The target is an AsnC family transcriptional regulator from Paenibacillus.

Target sequence: MLDSIDNHILQRLAQNSRISYTDLAKEVGLSGVAVKERIDKLVNQGIIEQFSIVVNAEKLGKKISAYLELEVEPAHLNTIVEELKANEQVAVLYEMTGACLLHVHILVEDMDQMEQFMHESIYALTGILRVENQILLKRHKNQDGLNI

Starting antibody Fv, numbered sequentially along each chain: VH: EVQLQESGPSLVKPSQTLSLTCSVTGDSITIQLLSWIRKFPGNKLEYMGYIYYDGYTRYHPSLKSRISITRDTSKNQYYLQLNSVTTEDTATYYCARGLLDYWGQGTSVTVSS VL: DIVLTQSPATLSVTPGDSVSLSCRASQSVYRRVHWYQQKSHESPRLLIKYASLRQSGIPSRFSGSGSGTDFTLSINSVETEDFGMYFCQQNYYSPSTFGGGTKLEIK

Predicted starting complex, target first:
């Protein structure tokens, strides 16, 4: 059960996960140890899934971001999903409602690598029926899951 | 079930063209992309290139001027052609399914005068 | 081209030993490293793809790990049928490249 202190902690960590336990404790009227215990509990309960960073992929050389819509044969769905889950160029993978549709977000360095990826990582898979590829032009917002 | 089998000459003279065939038997519909790989004496492997079923090819840059990978869909056959061979092209040549999860048996080719 | 350096070149072990084989890339290839086994007079066999995903039909004693530049193939309790050559491959950058191999042999 989340209380108001837990919700405050989550919001502050979502904005700046490098906030000190001391500063966070001052904001909620607890000791630093008590704040740590609450955060550890949120992690153990799976409410905080992980601590990680958000990076600017373009500045790391991944200049092309694209969404794929894949229609796949039901008999090959599990194999295709396992292959795509293991592929580092796949940043997001969803199974969608409807008849065996996958939504795939990819990050690649340039158009030559896009061509390589499409042939070697998508078209080479058995059971791909239809592929749509949409290159993303500009990211206007990236705060999924922050509205607590 | 798919099977891949390489065939061609075992001996080729320098400056000639090496021509190899990869024959596909069984369920050929599972092959969307076919690759050629070679293994030199001393166990060094080289990825030579591939052909996609629509004719798209991608070649190792060092071979680009001499290599051609083609196919004949009516015969379920894929071909490797390597021009102007030297003794450095002596190797065992393999064809493989695009994810390299299925390899042919390999065919040994010696380039010698 | 991306150079993959495998070490050691030869690894002599007794059946039942656990071993680790190293593959180091000249620059980051993320997780796009794959491992193959080749026994004498046989074609290469895919063992591990994407650094850690075991190919269907491969015994659980084989496992892979690593990302970036350093990759490891581990064999827990080596069996007599495991002796042979082991190669790593990267396919993140074109052209795809292979390591020079590690020979696993009986002591």
């Amino acid at each position: 059960m989340l209380d108001s202190i837990d919700n405050h902690i989550l919001q502050r960590l979502a904005q700046n996960s490098r906030i000190s336990y001391t500063d966070l404790a001052k904001e909620v009227g607890l000791s630093g140890v008590a704040v740590k215990e609450r955060i550890d509990k949120l992690v153990n309960q799976g409410i905080i899934e992980q601590f990680s960073i958000v990076v600017n992929a373009e500045k790391l050389g991944k200049k092309i971001s694209a969404y794929l819509e894949l229609e796949v044969e039901p008999a090959h769905l599990n194999t295709i999903v396992e292959e795509l889950k293991a592929n580092e160029q796949v940043a997001v993978l969803y199974e969608m409602t409807g008849a065996c549709l996958l939504h795939v977000h990819i990050l690649v360095e340039d158009m030559d690598q896009m061509e390589q990826f499409m042939h070697e990582s998508i078209y080479a898979l058995t059971g791909i029926l239809r592929v749509e590829n949409q290159i993303l032009l500009k990211r206007h917002k990236n705060q999924d899951g922050l509205n607590i | 079930e798919v099977q891949l089998q390489e065939s061609g000459p075992s001996l080729v003279k320098p400056s000639q063209t090496l021509s190899l065939t990869c024959s596909v038997t069984g369920d050929s519909i599972t092959i969307q992309l076919l690759s050629w790989i070679r293994k030199f004496p001393g166990n060094k492997l080289e990825y030579m290139g591939y052909i996609y079923y629509d004719g798209y090819t991608r070649y190792h840059p060092s071979l680009k001027s001499r290599i051609s990978i083609t196919r004949d869909t009516s015969k379920n056959q894929y071909y490797l052609q390597l021009n102007s061979v030297t003794t450095e092209d002596t190797a065992t040549y393999y064809c493989a399914r695009g994810l390299l999860d299925y390899w042919g048996q390999g065919t040994s080719v010696t380039v010698s005068s | 081209d991306i150079v993959l350096t495998q070490s050691p070149a030869t690894l002599s072990v007794t059946p039942g030993d656990s071993v680790s084989l190293s593959c180091r890339a000249s620059q980051s290839v993320y997780r796009r490293v794959h491992w193959y086994q080749q026994k004498s007079h046989e074609s290469p066999r895919l063992l591990i793809k994407y650094a850690s995903l075991r190919q269907s039909g491969i015994p659980s004693r084989f496992s892979g790990s690593g990302s970036g530049t350093d990759f490891t193939l581990s064999i827990n309790s080596v069996e007599t049928e495991d002796f042979g050559m082991y190669f790593c491959q990267q396919n993140y950058y074109s052209p795809s490249t292979f390591g020079g191999g590690t020979k696993l042999e009986i002591k």

Every structure and effect described here is a computed prediction, and none rests on a binding measurement.

The heavy-chain mutation L99R, in CDR-H3, is predicted to strengthen binding. The leucine only grazes target E83, E120, A124 and L125, whereas arginine forms a salt bridge with E83 and a hydrogen bond to the backbone of E120. A long, positively charged side chain appears to make better use of this acidic space between helices. Nearby contacts also shift: light-chain R32 gains a salt bridge with target E88 and gives up its hydrogen bond to S121. This variant becomes the baseline, the design on which further mutations are made and against which they are judged.

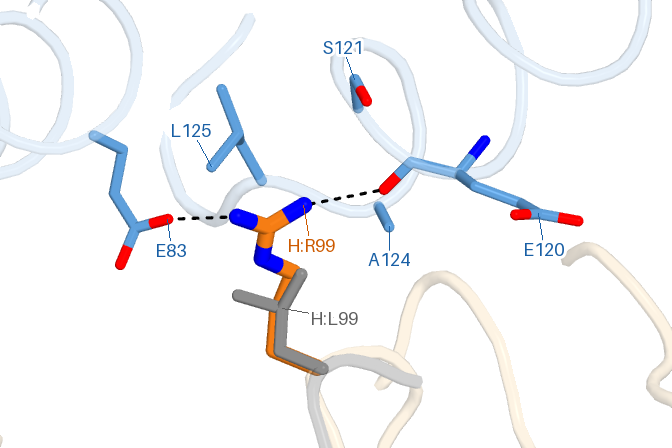
Heavy-chain L99R beside target E83, E120, S121, A124 and L125, with the old side chain in gray, the new one in orange and target residues in blue. Each close-up shows one of several predicted models, with close polar atoms joined by dashes; the discussion ignores those that don't recur across predictions.

With light-chain Y93F, in CDR-L3, predicted binding is much weaker. The tyrosine hydrogen-bonds to E109 in a target loop, and phenylalanine keeps the ring but lacks the hydroxyl. The variant has no reliable modelled pose, so its contacts cannot be described, but the result suggests that the hydroxyl matters. Y93 stays.

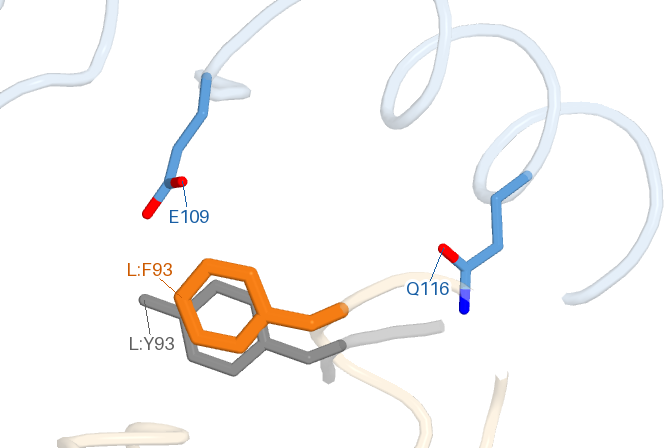
Light-chain Y93F with target E109 and Q116.

Light-chain Y93L, at the same position, is predicted to be severely damaging. Leucine makes only marginal contact with target E109, Q113 and Q116, and the hydrogen bond to E109 disappears. Heavy-chain Y50 also loses its bond to target E120, and new hydrogen bonds from light-chain R32 and S94 do not appear to compensate. Since neither an aromatic nor an aliphatic substitute serves, the likely requirement is a hydrogen-bond donor that reaches E109. The baseline keeps its tyrosine.

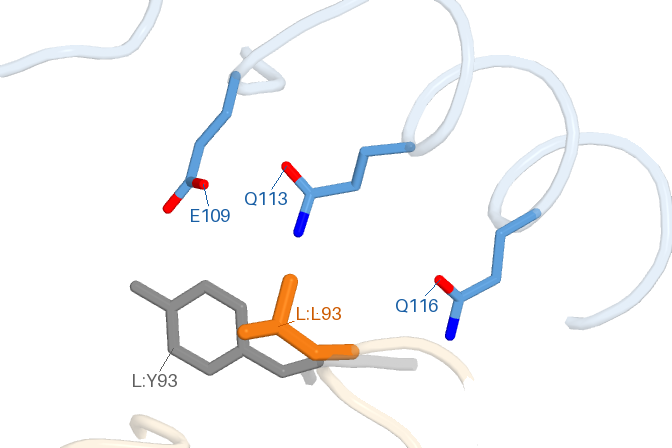
Light-chain Y93L with target E109, Q113 and Q116.

The neighboring light-chain mutation S94A leaves predicted binding essentially unchanged. Serine and alanine both merely brush target Q116, so this hydroxyl seems to contribute little. Heavy-chain R58 stops resting against Q116, at no evident cost. The mutation is not carried forward.

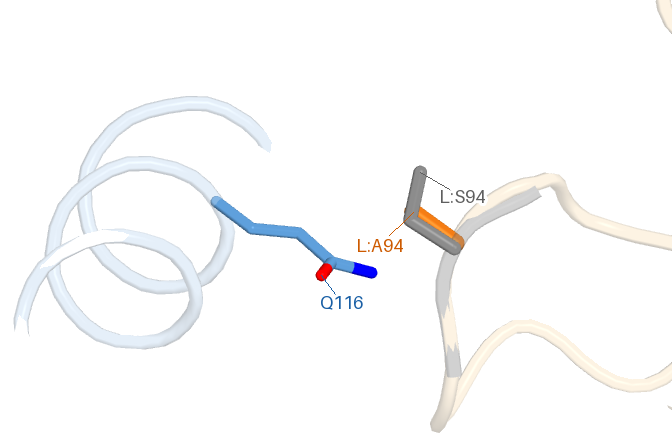
Light-chain S94A with target Q116.

In CDR-H1, heavy-chain I29L is predicted to be tolerated, with no clear gain. Neither side chain has a persistent contact with the target, and the exchange preserves size and hydrophobicity. The contact between heavy-chain R58 and target Q116 again lapses, which suggests that it is dispensable. The baseline remains as it is.

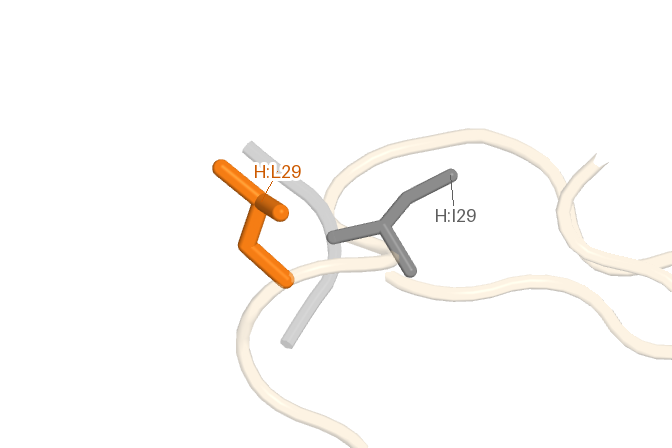
Heavy-chain I29L, with the old binder laid onto the new pose and no target residue close enough to be drawn.

Light-chain Y92T, in CDR-L3, is predicted to weaken binding. The tyrosine hydrogen-bonds to target K62 and E109 and lies against E88, Q89 and E109. Threonine also has a hydroxyl, but holds it close to the backbone and makes only faint contact with target Q113 and Q116. It is probably too short to reach the loop residues that tyrosine engages, and it is not adopted.

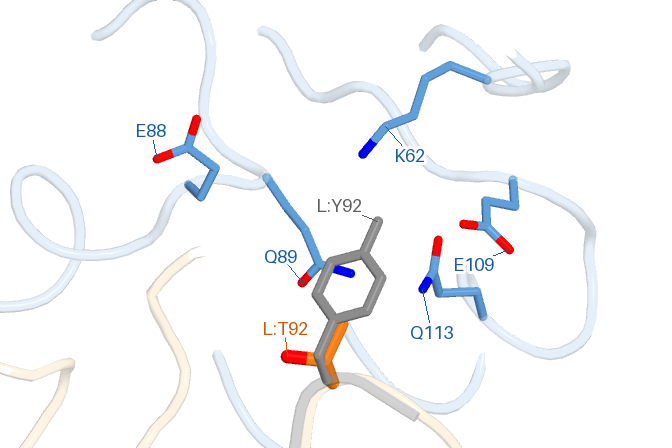
Light-chain Y92T with target K62, E88, Q89, E109 and Q113.

Predicted binding is improved by light-chain Y92R. In place of the tyrosine's contacts, arginine forms salt bridges with target E88 and E109 and a hydrogen bond to Q113. Its length and broad guanidinium group let it span acidic residues from separate loops, which apparently outweighs the repulsion expected from nearby target K62. Elsewhere, heavy-chain R99 settles against target A124, light-chain R31 against A86 and light-chain Y50 against E83. R92 joins heavy-chain R99 in the baseline.

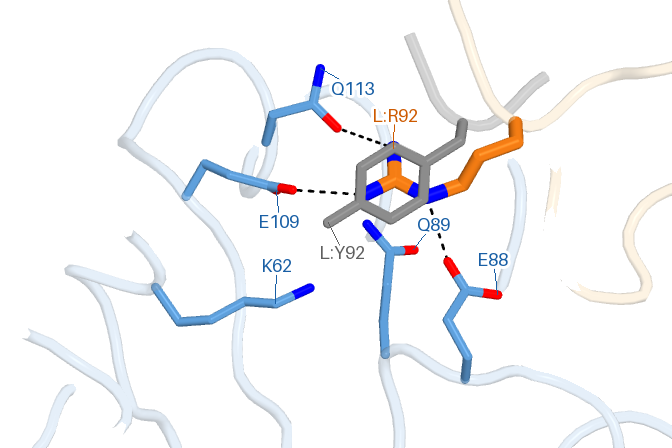
Light-chain Y92R with target K62, E88, Q89, E109 and Q113.

For light-chain R31K, in CDR-L1, predicted binding is about the same. The arginine rests on target A86 and forms no salt bridge in this baseline. Lysine keeps the charge and makes a lighter contact with the same alanine, so little seems to depend on the guanidinium here. R31 is retained.

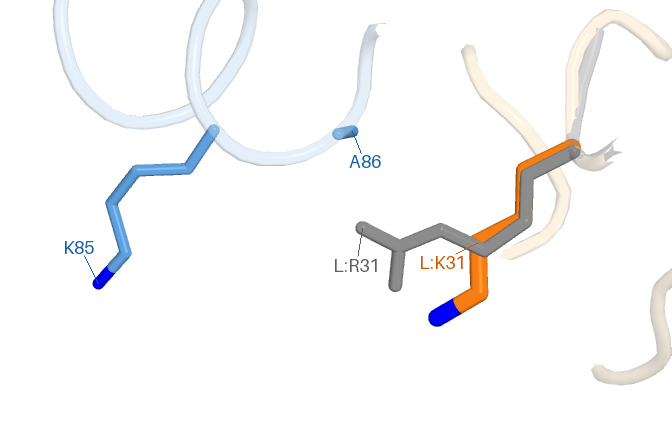
Light-chain R31K with target K85 and A86.

Light-chain L53F, in CDR-L2, is predicted to weaken binding greatly. Leucine fits against E82 and E83 on a target helix, while phenylalanine leaves them and lies against A86 instead. The larger, flat ring may be unable to occupy the leucine's place, although this shift alone hardly explains so large an effect. The baseline keeps L53.

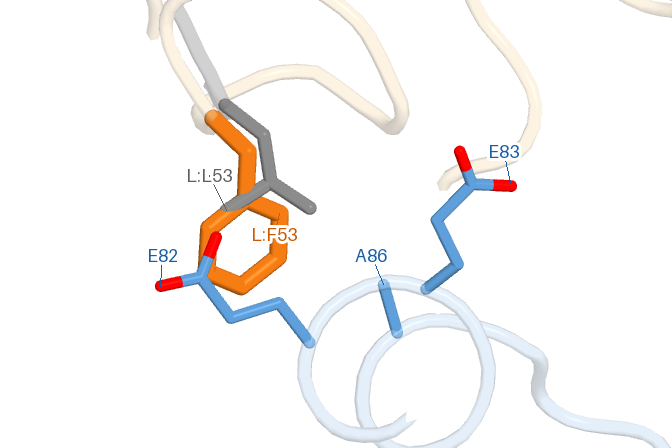
Light-chain L53F with target E82, E83 and A86.

With light-chain R92K, predicted binding is sharply reduced. Lysine preserves the salt bridge with target E88 but loses the one with E109 and the hydrogen bond to Q113, while remaining close to the like charge of K62. Light-chain R32 also loses its hydrogen bond to target N87. Positive charge alone is evidently not enough. Tyrosine and arginine both reach E109, whereas threonine and lysine do not, so linking E88 to E109 may be what this position rewards. R92 stays.

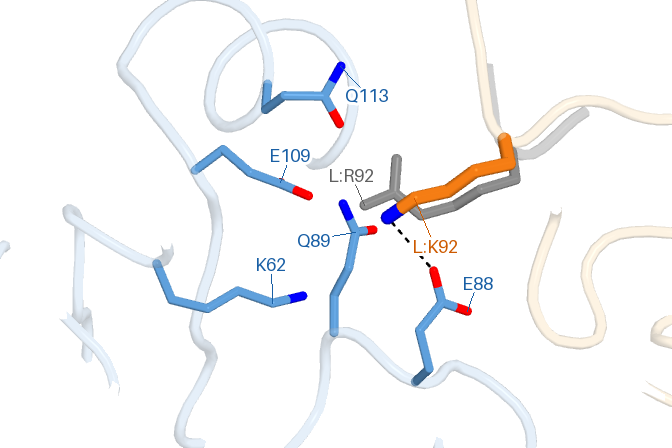
Light-chain R92K with target K62, E88, Q89, E109 and Q113.

Heavy-chain R58N, in CDR-H2, is predicted to be damaging. The arginine forms a salt bridge with target D112 and lies along Q116. Asparagine, shorter and neutral, only skims Q116 and E120, and the hydrogen bond from light-chain R32 to target N87 is lost too. Because the Q116 contact has lapsed before without penalty, the missing salt bridge is a likelier cause. The mutation is set aside.

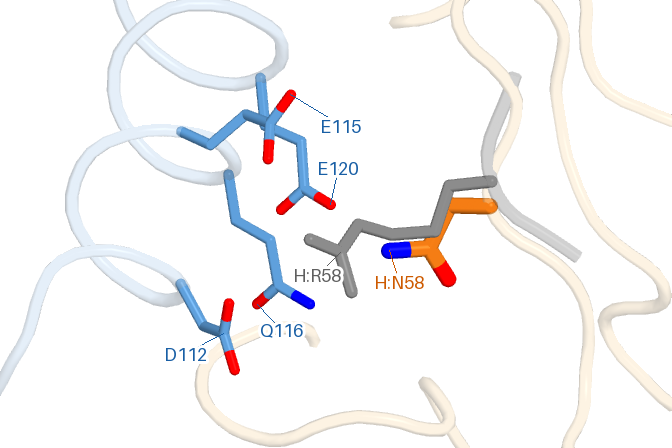
Heavy-chain R58N with target D112, E115, Q116 and E120.

In CDR-L1, light-chain Y30R makes predicted binding far weaker. The tyrosine lies against target E88, and although arginine could in principle pair with that glutamate, no dependable pose emerges. Losing the ring's surface, or adding positive charge near target K62 and light-chain R31, R32 and R92, might be responsible, but there are no modelled contacts to decide the matter. Y30 is kept.

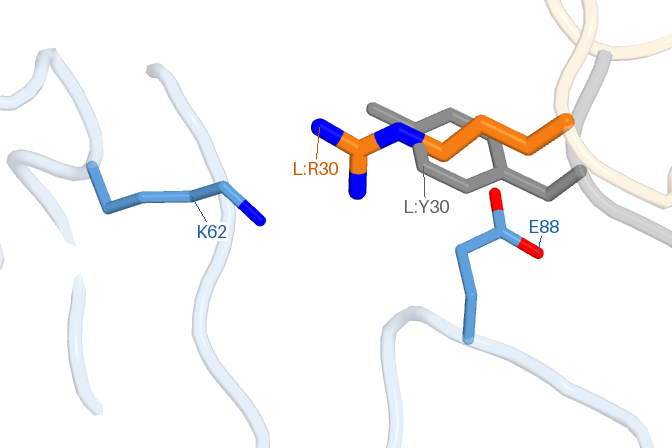
Light-chain Y30R with target K62 and E88.

Light-chain R32H, in the same loop, is predicted to be advantageous. The arginine hydrogen-bonds to target N87 and Q89 and forms a salt bridge with E88. Histidine hydrogen-bonds to N87 and E88 and sets its ring against N87, while light-chain R92 gains contact with Q89. With R92 already pairing with E88, a compact and largely neutral ring may suit this loop better than another long cation. H32 enters the baseline.

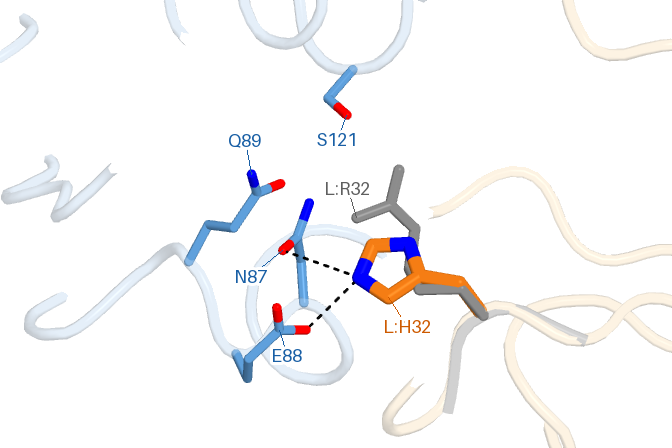
Light-chain R32H with target N87, E88, Q89 and S121.

Heavy-chain I31Y, in CDR-H1, has no appreciable effect on predicted binding. Isoleucine makes no lasting contact with the target, and the larger tyrosine only just reaches Y123. Heavy-chain R99 trades its contact with target A124 for closer packing on E83 and a hydrogen bond to the backbone of S121, with no apparent net benefit. The baseline keeps I31.

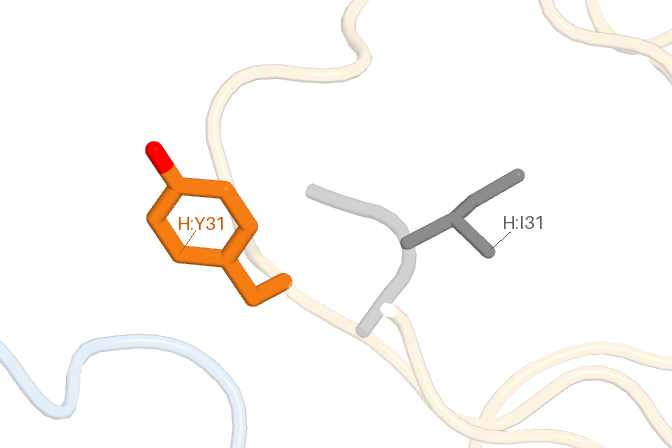
Heavy-chain I31Y, with the old binder laid onto the new pose and no target residue close enough to be drawn.

With heavy-chain Y52S, in CDR-H2, predicted binding is stronger. The tyrosine rests against target H119 and Y123, whereas serine stays in contact with H119 and adds a hydrogen bond to it. Heavy-chain Y53 takes over the contact with Y123, and heavy-chain R58 gains a salt bridge with target E120, though heavy-chain L33 loses touch with H119. Removing bulk plausibly lets the loop sit more favorably along this helix. The mutation is carried forward.

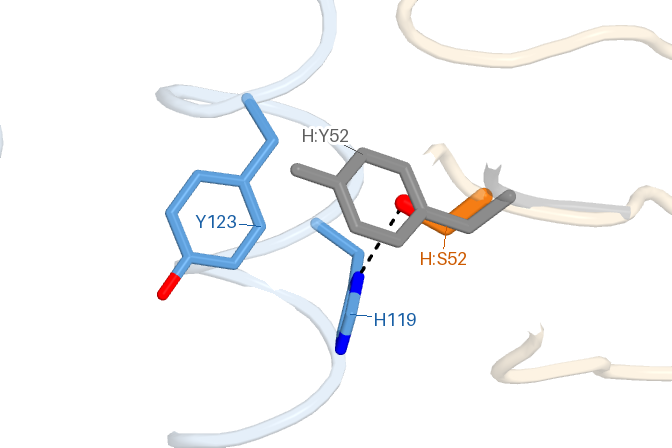
Heavy-chain Y52S with target H119 and Y123.

The best design overall combines heavy-chain Y52S and L99R with light-chain R32H and Y92R. Its modelled interface is confident, and its predicted binding is much stronger than that of the starting antibody.

Final sequence: VH: EVQLQESGPSLVKPSQTLSLTCSVTGDSITIQLLSWIRKFPGNKLEYMGYISYDGYTRYHPSLKSRISITRDTSKNQYYLQLNSVTTEDTATYYCARGRLDYWGQGTSVTVSS VL: DIVLTQSPATLSVTPGDSVSLSCRASQSVYRHVHWYQQKSHESPRLLIKYASLRQSGIPSRFSGSGSGTDFTLSINSVETEDFGMYFCQQNRYSPSTFGGGTKLEIK

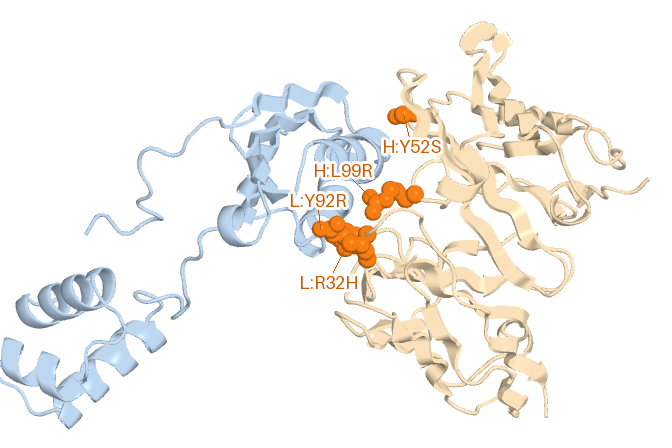
The whole final complex, with the target in pale blue, the binder in pale orange and the side chains that differ from the start as orange spheres.

Against this largely acidic surface, the predictions favor arginines placed where they can reach carboxylates: heavy-chain R99 at target E83, heavy-chain R58 at D112 and E120, and light-chain R92 between E88 and E109. Around the target loops they favor the hydroxyl of light-chain Y93, the ring of light-chain Y30 and a compact hydrogen-bonding histidine at light-chain position 32. Along the helices, they prefer leucine at light-chain position 53, against target E82 and E83, and a small polar residue at heavy-chain position 52, facing H119. Heavy-chain Y50, Y53 and Y56 and light-chain K49 and Y50 also support the modelled interface, although no variant tests them.

The mutations tried at heavy-chain positions 29 and 31 and light-chain positions 31 and 94 make little predicted difference. The changes to avoid are removing the hydroxyl at light-chain 93, shortening the side chain at heavy-chain 58 or light-chain 92, substituting lysine for light-chain R92, and placing phenylalanine at light-chain 53 or arginine at light-chain 30. Positive charge is favored only where the side chain's length and shape also fit the site.